# Reshaping a nanobody against a bacterial UPF0235 protein

A phenylalanine at the end of a helix, with two glutamates just before it and nonpolar strand residues nearby, marked the site on the bacterial UPF0235 protein LEP1GSC192_0262 where this nanobody sat. All structures and binding effects described here were inferred by computation, and none was measured.

Target sequence: MPGRSAVKIQIRVKPNSKKPSVTKGEDGVWVIAVKEPAIEGKANDAVVRAVAEEFGLAPSKVKILKGEKSKLKLLEVYD

Starting nanobody: QVQLVETGGGLVQPGGSLRLSCTASGFTFSIKAMTWYRQAPGKQRELVAVIGRSAPLTNYTDSVRGRFTISRDNTKNMVYLQMNSLKPEDTAVYYCNVIANSSWGQGTQVTVSS

Numbering runs sequentially along each chain and follows no antibody scheme. In the starting model, binder A33, V50 and I99, one from each CDR loop, gathered around that phenylalanine, target F55. CDR2 also met the glutamates, target E53 and E54, while the nanobody's framework lay against the target's N-terminal loop. Each design added a few changes to the best one so far, called the incumbent, and was compared with it. All changes were in the binder.

## The helix end and the loops around it

The first design, A33Y+I99H, was predicted to bind far worse than the starting nanobody. Binder A33 in CDR1 had rested on target F55 and shared a backbone hydrogen bond with it, while I99 in CDR3 had touched target F55, L57 and D79. The new rings may have crowded this nonpolar spot, but the complex could not be modelled reliably enough to tell.

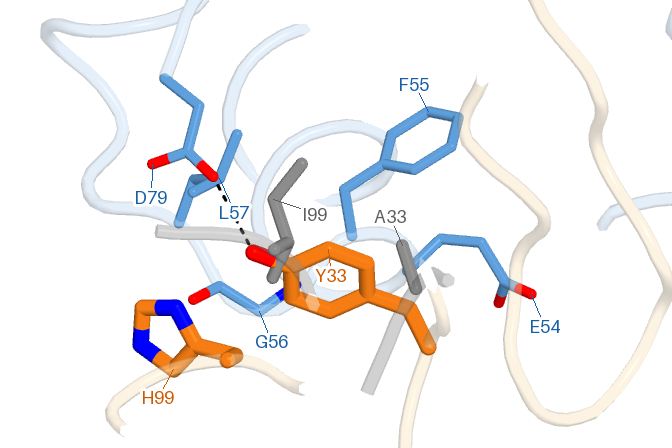
A33Y+I99H beside target E54, F55, G56, L57 and D79, with old side chains in gray, new ones in orange and target residues in blue. The close-ups each come from a single predicted structure, whose polar contacts are dashed; only those that persist from model to model count as bonds in the text.

With G52K+S54V, both in CDR2, predicted affinity decreased sharply. Binder G52 had only grazed target E54, whereas S54 had hydrogen-bonded to it through both backbone and side chain. No dependable arrangement emerged for the variant. Valine lacks serine's hydroxyl, and lysine needs much more room than glycine, so either change could have been responsible.

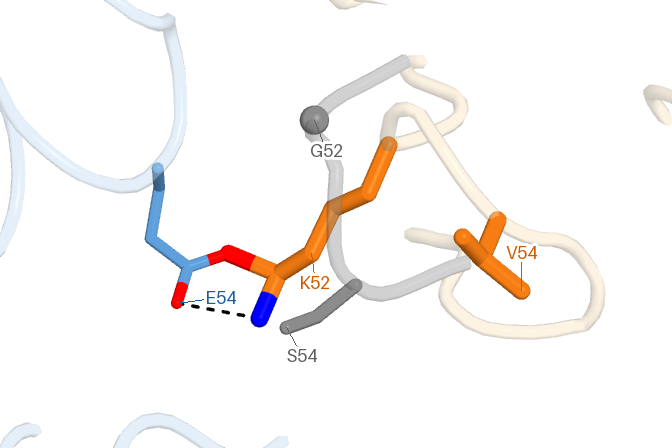
G52K+S54V next to target E54.

L57M+I99K was far inferior by the score, and the starting nanobody remained the incumbent. Binder L57 in CDR2 had lain against target V22, T23, W30 and E54. Methionine is similarly nonpolar but more flexible, while lysine brought a charge to a position that had covered target F55. Burying that charge would probably be costly, although the new contacts were too uncertain to read.

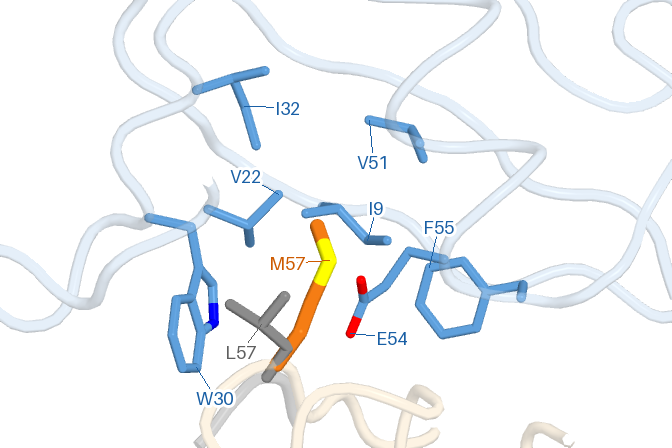
L57M among target I9, V22, W30, I32, V51, E54 and F55.

R53K+P56D increased predicted affinity, and both CDR2 changes were carried forward. Binder R53 had formed salt bridges with target E53 and E54. Lysine kept the bridge to E53, the packing on both glutamates and the backbone bonds to E54. Binder D56, like the proline before it, merely brushed target K24. These contacts did not explain the gain.

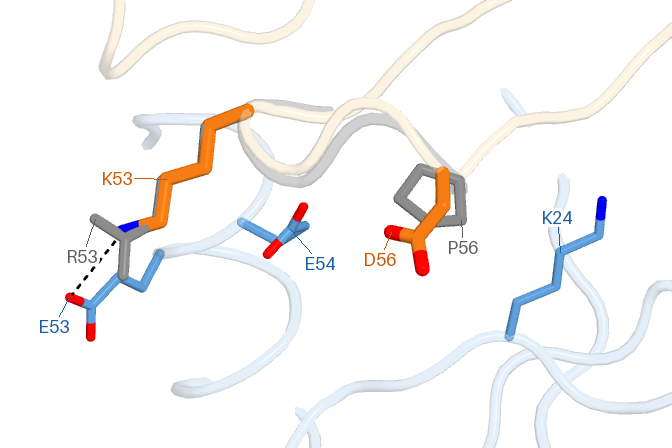
R53K+P56D with target K24, E53 and E54.

Next came A33G+G52T, which was predicted to bind worse than the new incumbent. Glycine at 33 kept the backbone bond to target F55 but lost alanine's packing against it. Threonine at 52 gained contact with target W30, E54 and F55, yet binder K53 and S54 each gave up a backbone hydrogen bond to target E54. Filling the space at 52 may have displaced the neighboring loop.

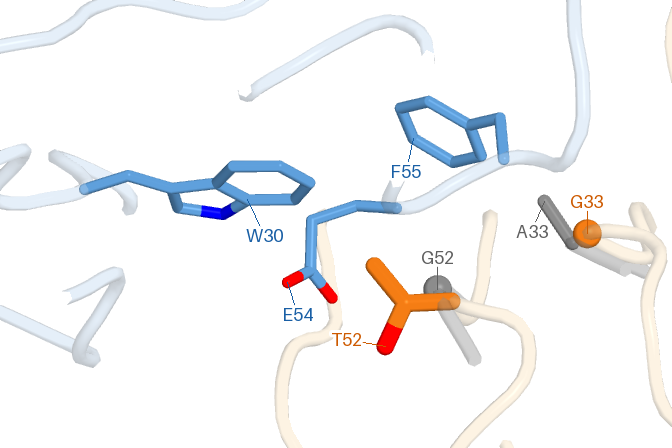
A33G+G52T near target W30, E54 and F55.

## The strand face and the edge of the helix

For L57I+N101D, the decrease in predicted affinity was large. Isoleucine touched the same target residues as leucine, V22, T23, K24, W30 and E54, while position 101 in CDR3 lost its faint contact with target D79. Elsewhere, binder A33 lost its backbone bond to target F55, and binder I99 came off target D79. The cost may therefore have arisen away from the changed positions.

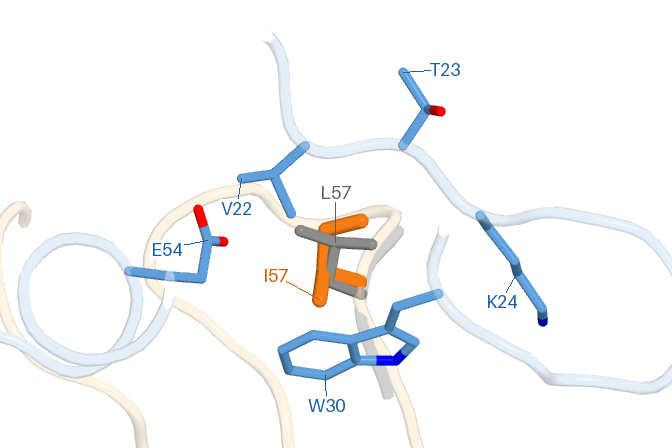
L57I against target V22, T23, K24, W30 and E54.

A33R+L57F+T58I proved far inferior by the score. In the incumbent, binder A33 had sat against target F55, L57 against the strand face, and the backbone of T58 had bonded to target W30. The variant had no trustworthy placement. Arginine and phenylalanine both added bulk at occupied sites, which made crowding a plausible cause.

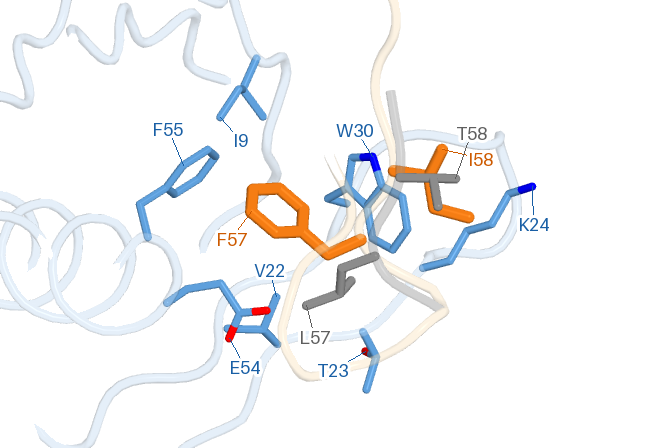
L57F+T58I with target residues including I9, V22, W30 and F55.

The design carrying A33E+S54N was also predicted to bind far worse. Glutamate put a charge where alanine's methyl group had met target F55. Asparagine can donate hydrogen bonds, but its longer reach may not have reproduced serine's bond to target E54. Without a reliable model of the complex, neither explanation could be checked.

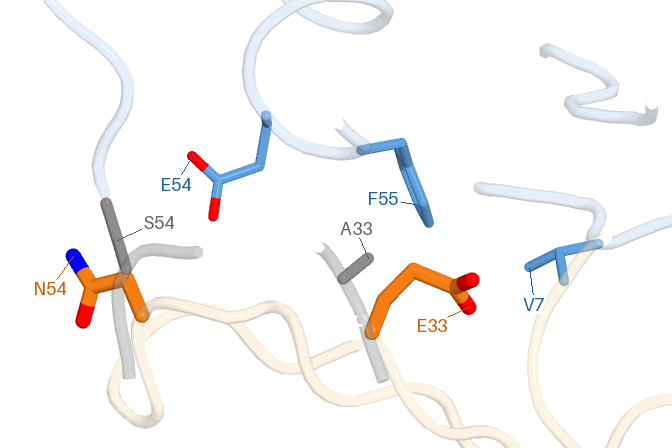
A33E+S54N near target V7, E54 and F55.

Predicted affinity fell steeply with L57I+T58I+N101D. Binder L57 had covered target V22 and W30, T58 had bonded to W30, and N101 had skimmed target D79, but their replacements could not be placed with confidence. Adding T58I evidently did not rescue the L57I+N101D pair.

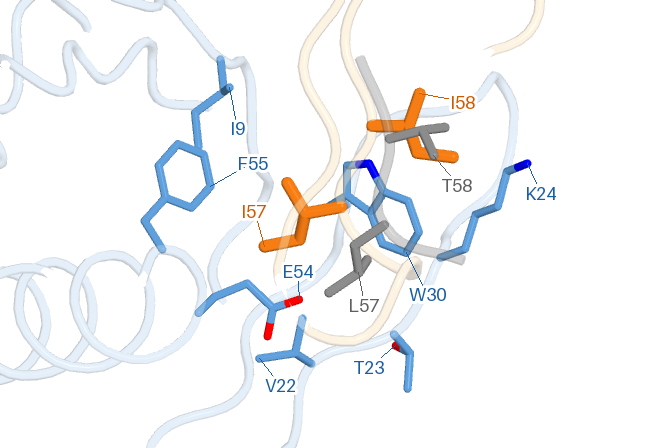
L57I+T58I beside target residues including I9, V22, W30 and F55.

I31K+A55G+T58I was superior by the score and became the incumbent. Binder I58 kept threonine's backbone bond to target W30 and added packing against it, as suits a nonpolar side chain beside tryptophan. Binder G55 came lightly against target W30 and E54, where alanine had made no lasting contact, and position 31 in CDR1 stayed peripheral. Binder D56 now settled on target V22 and W30, while L57 left target T23 and K24. Glycine's flexibility may have let CDR2 reseat, though no single change could be credited.

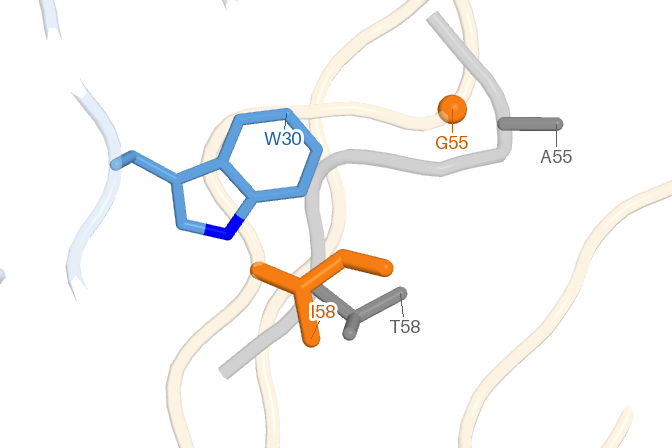
A55G+T58I next to target W30.

## The nonpolar center and the N-terminal loop

V50L+G52Y brought a large decrease in predicted affinity. Binder V50 in CDR2 had fitted against target V7 and F55, and G52 had lain just within reach of target E54 and F55. Both replacements were larger and may have overfilled the center of the interface. The modelling yielded no convincing complex.

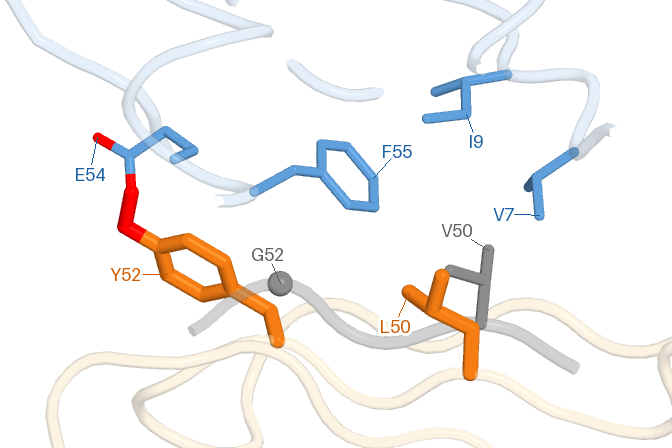
V50L+G52Y among target V7, I9, E54 and F55.

K31S+N101D was predicted to bind better, and both changes were kept. Serine, like lysine, only grazed target F55 and G56. Binder D101 made a backbone hydrogen bond to target R4, where asparagine had lacked a stable partner. In the framework, Y37 gained packing on target R4 and a bond to the backbone of S5, and Q44 met target G3. A negative charge near the arginine may have helped, but N101D had also appeared in two far inferior designs, both with L57I, so any benefit could depend on context.

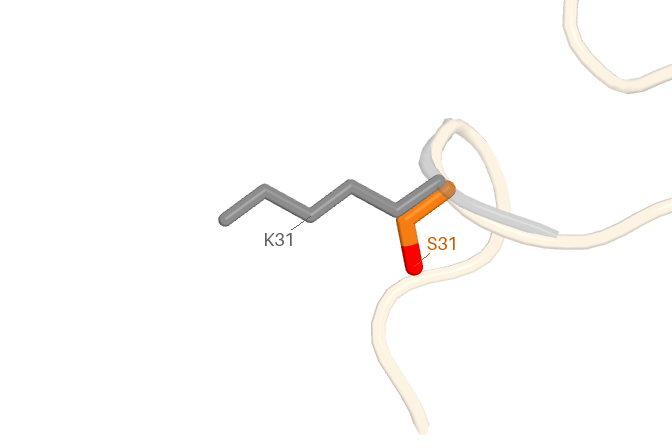
K31S, with no target residue close enough to be drawn.

By the score, K32H+V50I was far inferior to this incumbent. Histidine at 32 in CDR1 still touched target G56 but lost lysine's hydrogen bond to its backbone. Isoleucine kept valine's contacts with target V7 and F55, while framework Y37 and Q44 lost contacts with the N-terminal loop. Either the shorter reach at 32 or the added bulk at 50 could have disturbed the fit.

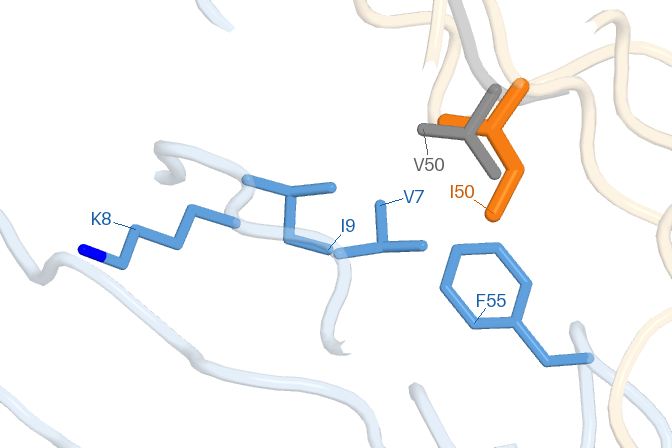
V50I with target V7, K8, I9 and F55.

## CDR2 at the glutamates and the neighboring strands

T35H+V50Y+D56N decreased predicted affinity greatly. Locally, each change gained something. Binder H35 in CDR1 reached target F55, where threonine had only brushed V7. Binder Y50 added target I9 and a bond to the backbone of K8, and N56 replaced a like-charge approach to target E54 with a hydrogen bond. However, binder Y37 and Q44 lost contacts with target G3, R4 and S5, suggesting that the larger central residues had pushed the framework away from that loop.

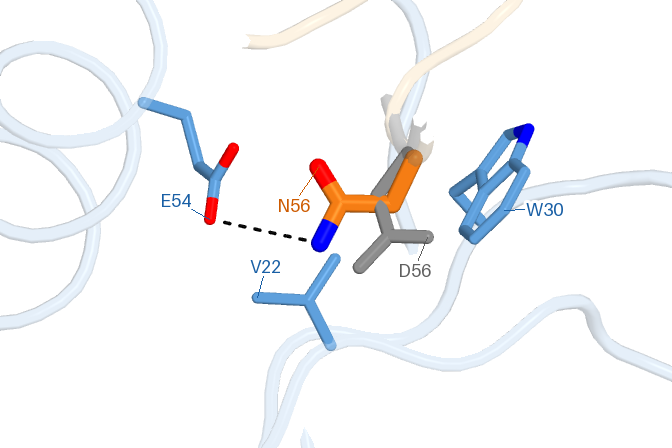
D56N beside target V22, W30 and E54.

The K53S+D56L+N59G design was predicted to bind worse. Serine at 53 lost the salt bridge to target E53 and retained only a backbone bond to E54. Glycine at 59 gave up asparagine's bond to the backbone of target K8 and its packing on I9, while leucine at 56 stayed on target V22 and W30. The nanobody shifted, and its K32 and A33 lost their hydrogen bonds, perhaps because CDR2 had fewer anchors.

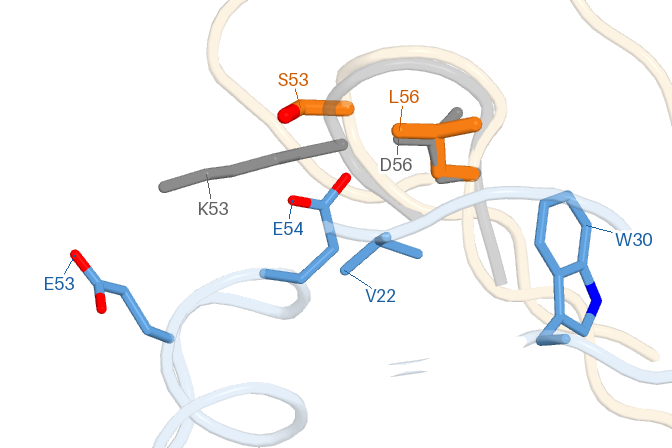
K53S+D56L near target V22, W30, E53 and E54.

S31Q+D56R left predicted affinity about the same, so the incumbent stayed. Position 31 remained at the margin. Arginine at 56 kept the packing on target V22 and W30 and turned the like-charge approach to target E54 into a salt bridge, adding a backbone bond too. The contacts did not explain the tie, although exposed salt bridges often gain little over contact with water.

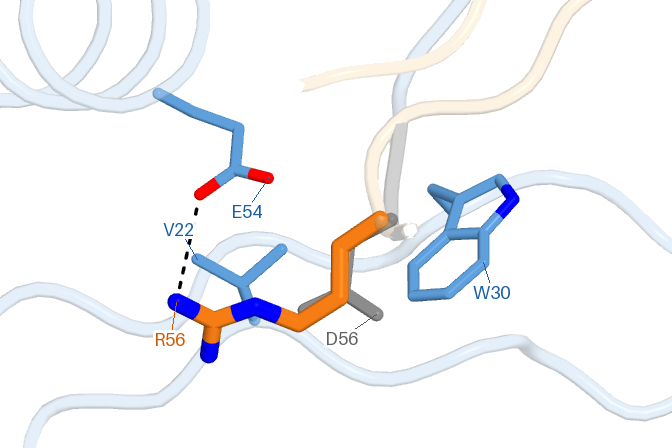
D56R with target V22, W30 and E54.

With S54F+L57E, the nanobody was predicted to bind far worse. By this stage binder L57 occupied a largely nonpolar pocket formed by target I9, V22, W30, I32, V51, E54 and F55. Glutamate would probably have buried a charge there, close to another acid, while phenylalanine at 54 removed the hydroxyl that had bonded to target E54. The variant's own position remained uncertain.

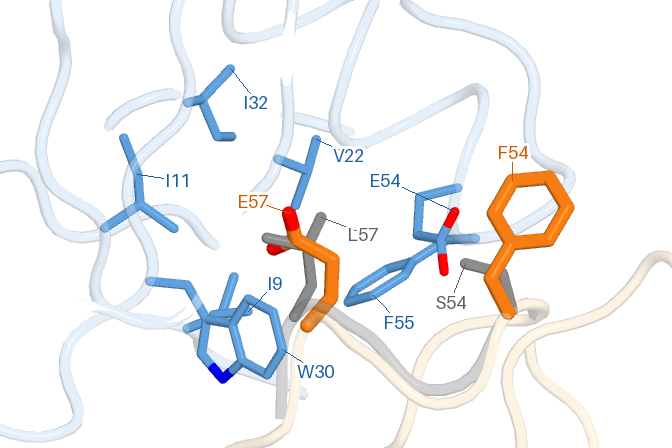
S54F+L57E laid onto the incumbent's pose, among target residues including I9, V22, W30, E54 and F55.

K53H+S54Y+D56M came out far inferior by the score. Histidine kept lysine's hydrogen bonds but not its salt bridge to target E53, and tyrosine lost serine's side-chain bond to target E54. Methionine added packing and a backbone bond to target E54, apparently too little to compensate. Framework Q44 and R45 also lost contacts with the target's N-terminal loop.

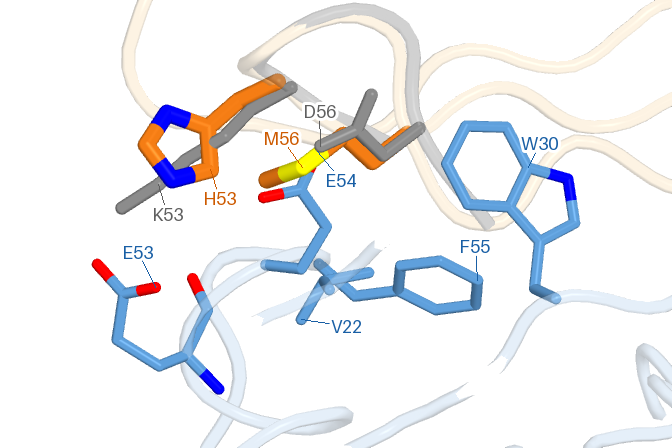
K53H+D56M beside target V22, W30, E53, E54 and F55.

## CDR3 between the target's termini

I58T+A100S+D101N caused a steep decrease in predicted affinity. Threonine at 58 traded packing on target W30 for a backbone bond. Binder S100 bonded through its backbone to target D79, which alanine had scarcely reached, and N101 lost the bond to target R4. The nanobody shifted, with its Y37 leaving target R4 and S5 for D79. This suggested that contacts with the target's C-terminus were a poor substitute for those with its N-terminal loop.

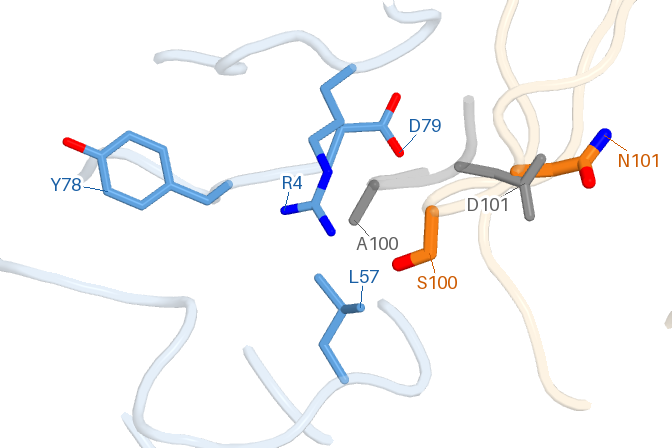
A100S+D101N near target R4, L57, Y78 and D79.

## The whole interface

The best design was the incumbent established by K31S+N101D. It differed from the start by I31S+R53K+A55G+P56D+T58I+N101D and was predicted to bind far better, with a confidently modelled interface.

Final nanobody: QVQLVETGGGLVQPGGSLRLSCTASGFTFSSKAMTWYRQAPGKQRELVAVIGKSGDLINYTDSVRGRFTISRDNTKNMVYLQMNSLKPEDTAVYYCNVIADSSWGQGTQVTVSS

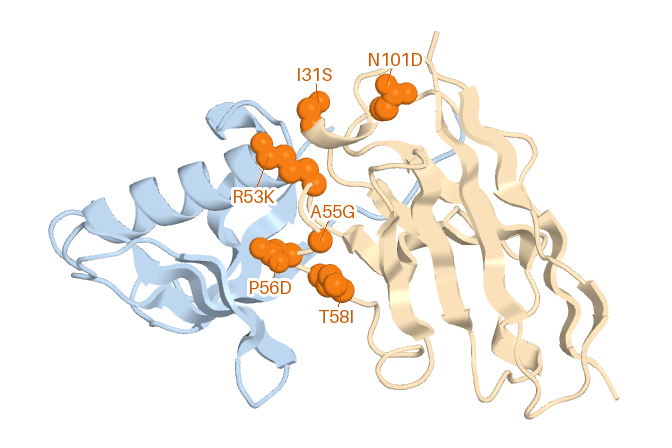
The final complex, with the target in pale blue, the binder in pale orange and the side chains that differ from the start as orange spheres.

The predictions favored a compact, nonpolar center: binder A33, V50 and I99 around target F55, glycine at 52, leucine at 57 in the pocket between helix and strands, and I58 on target W30. Around that center they favored well-placed polar groups, with binder K53 paired with target E53, the S54 hydroxyl on target E54, and K32 and N59 bonded to the target's backbone. They also favored holding target G3, R4 and S5 through framework Y37, Q44, R45, L47 and W104, together with D101.

Binder positions 31 and 56 appeared tolerant, and 56 even accepted a charge reversal. The designs to avoid, by these predictions, added bulk or charge to the center, replaced L57 or S54, or gained local contacts while releasing the N-terminal loop. Because changes always came in groups, these preferences were patterns across designs, and no individual effect was isolated.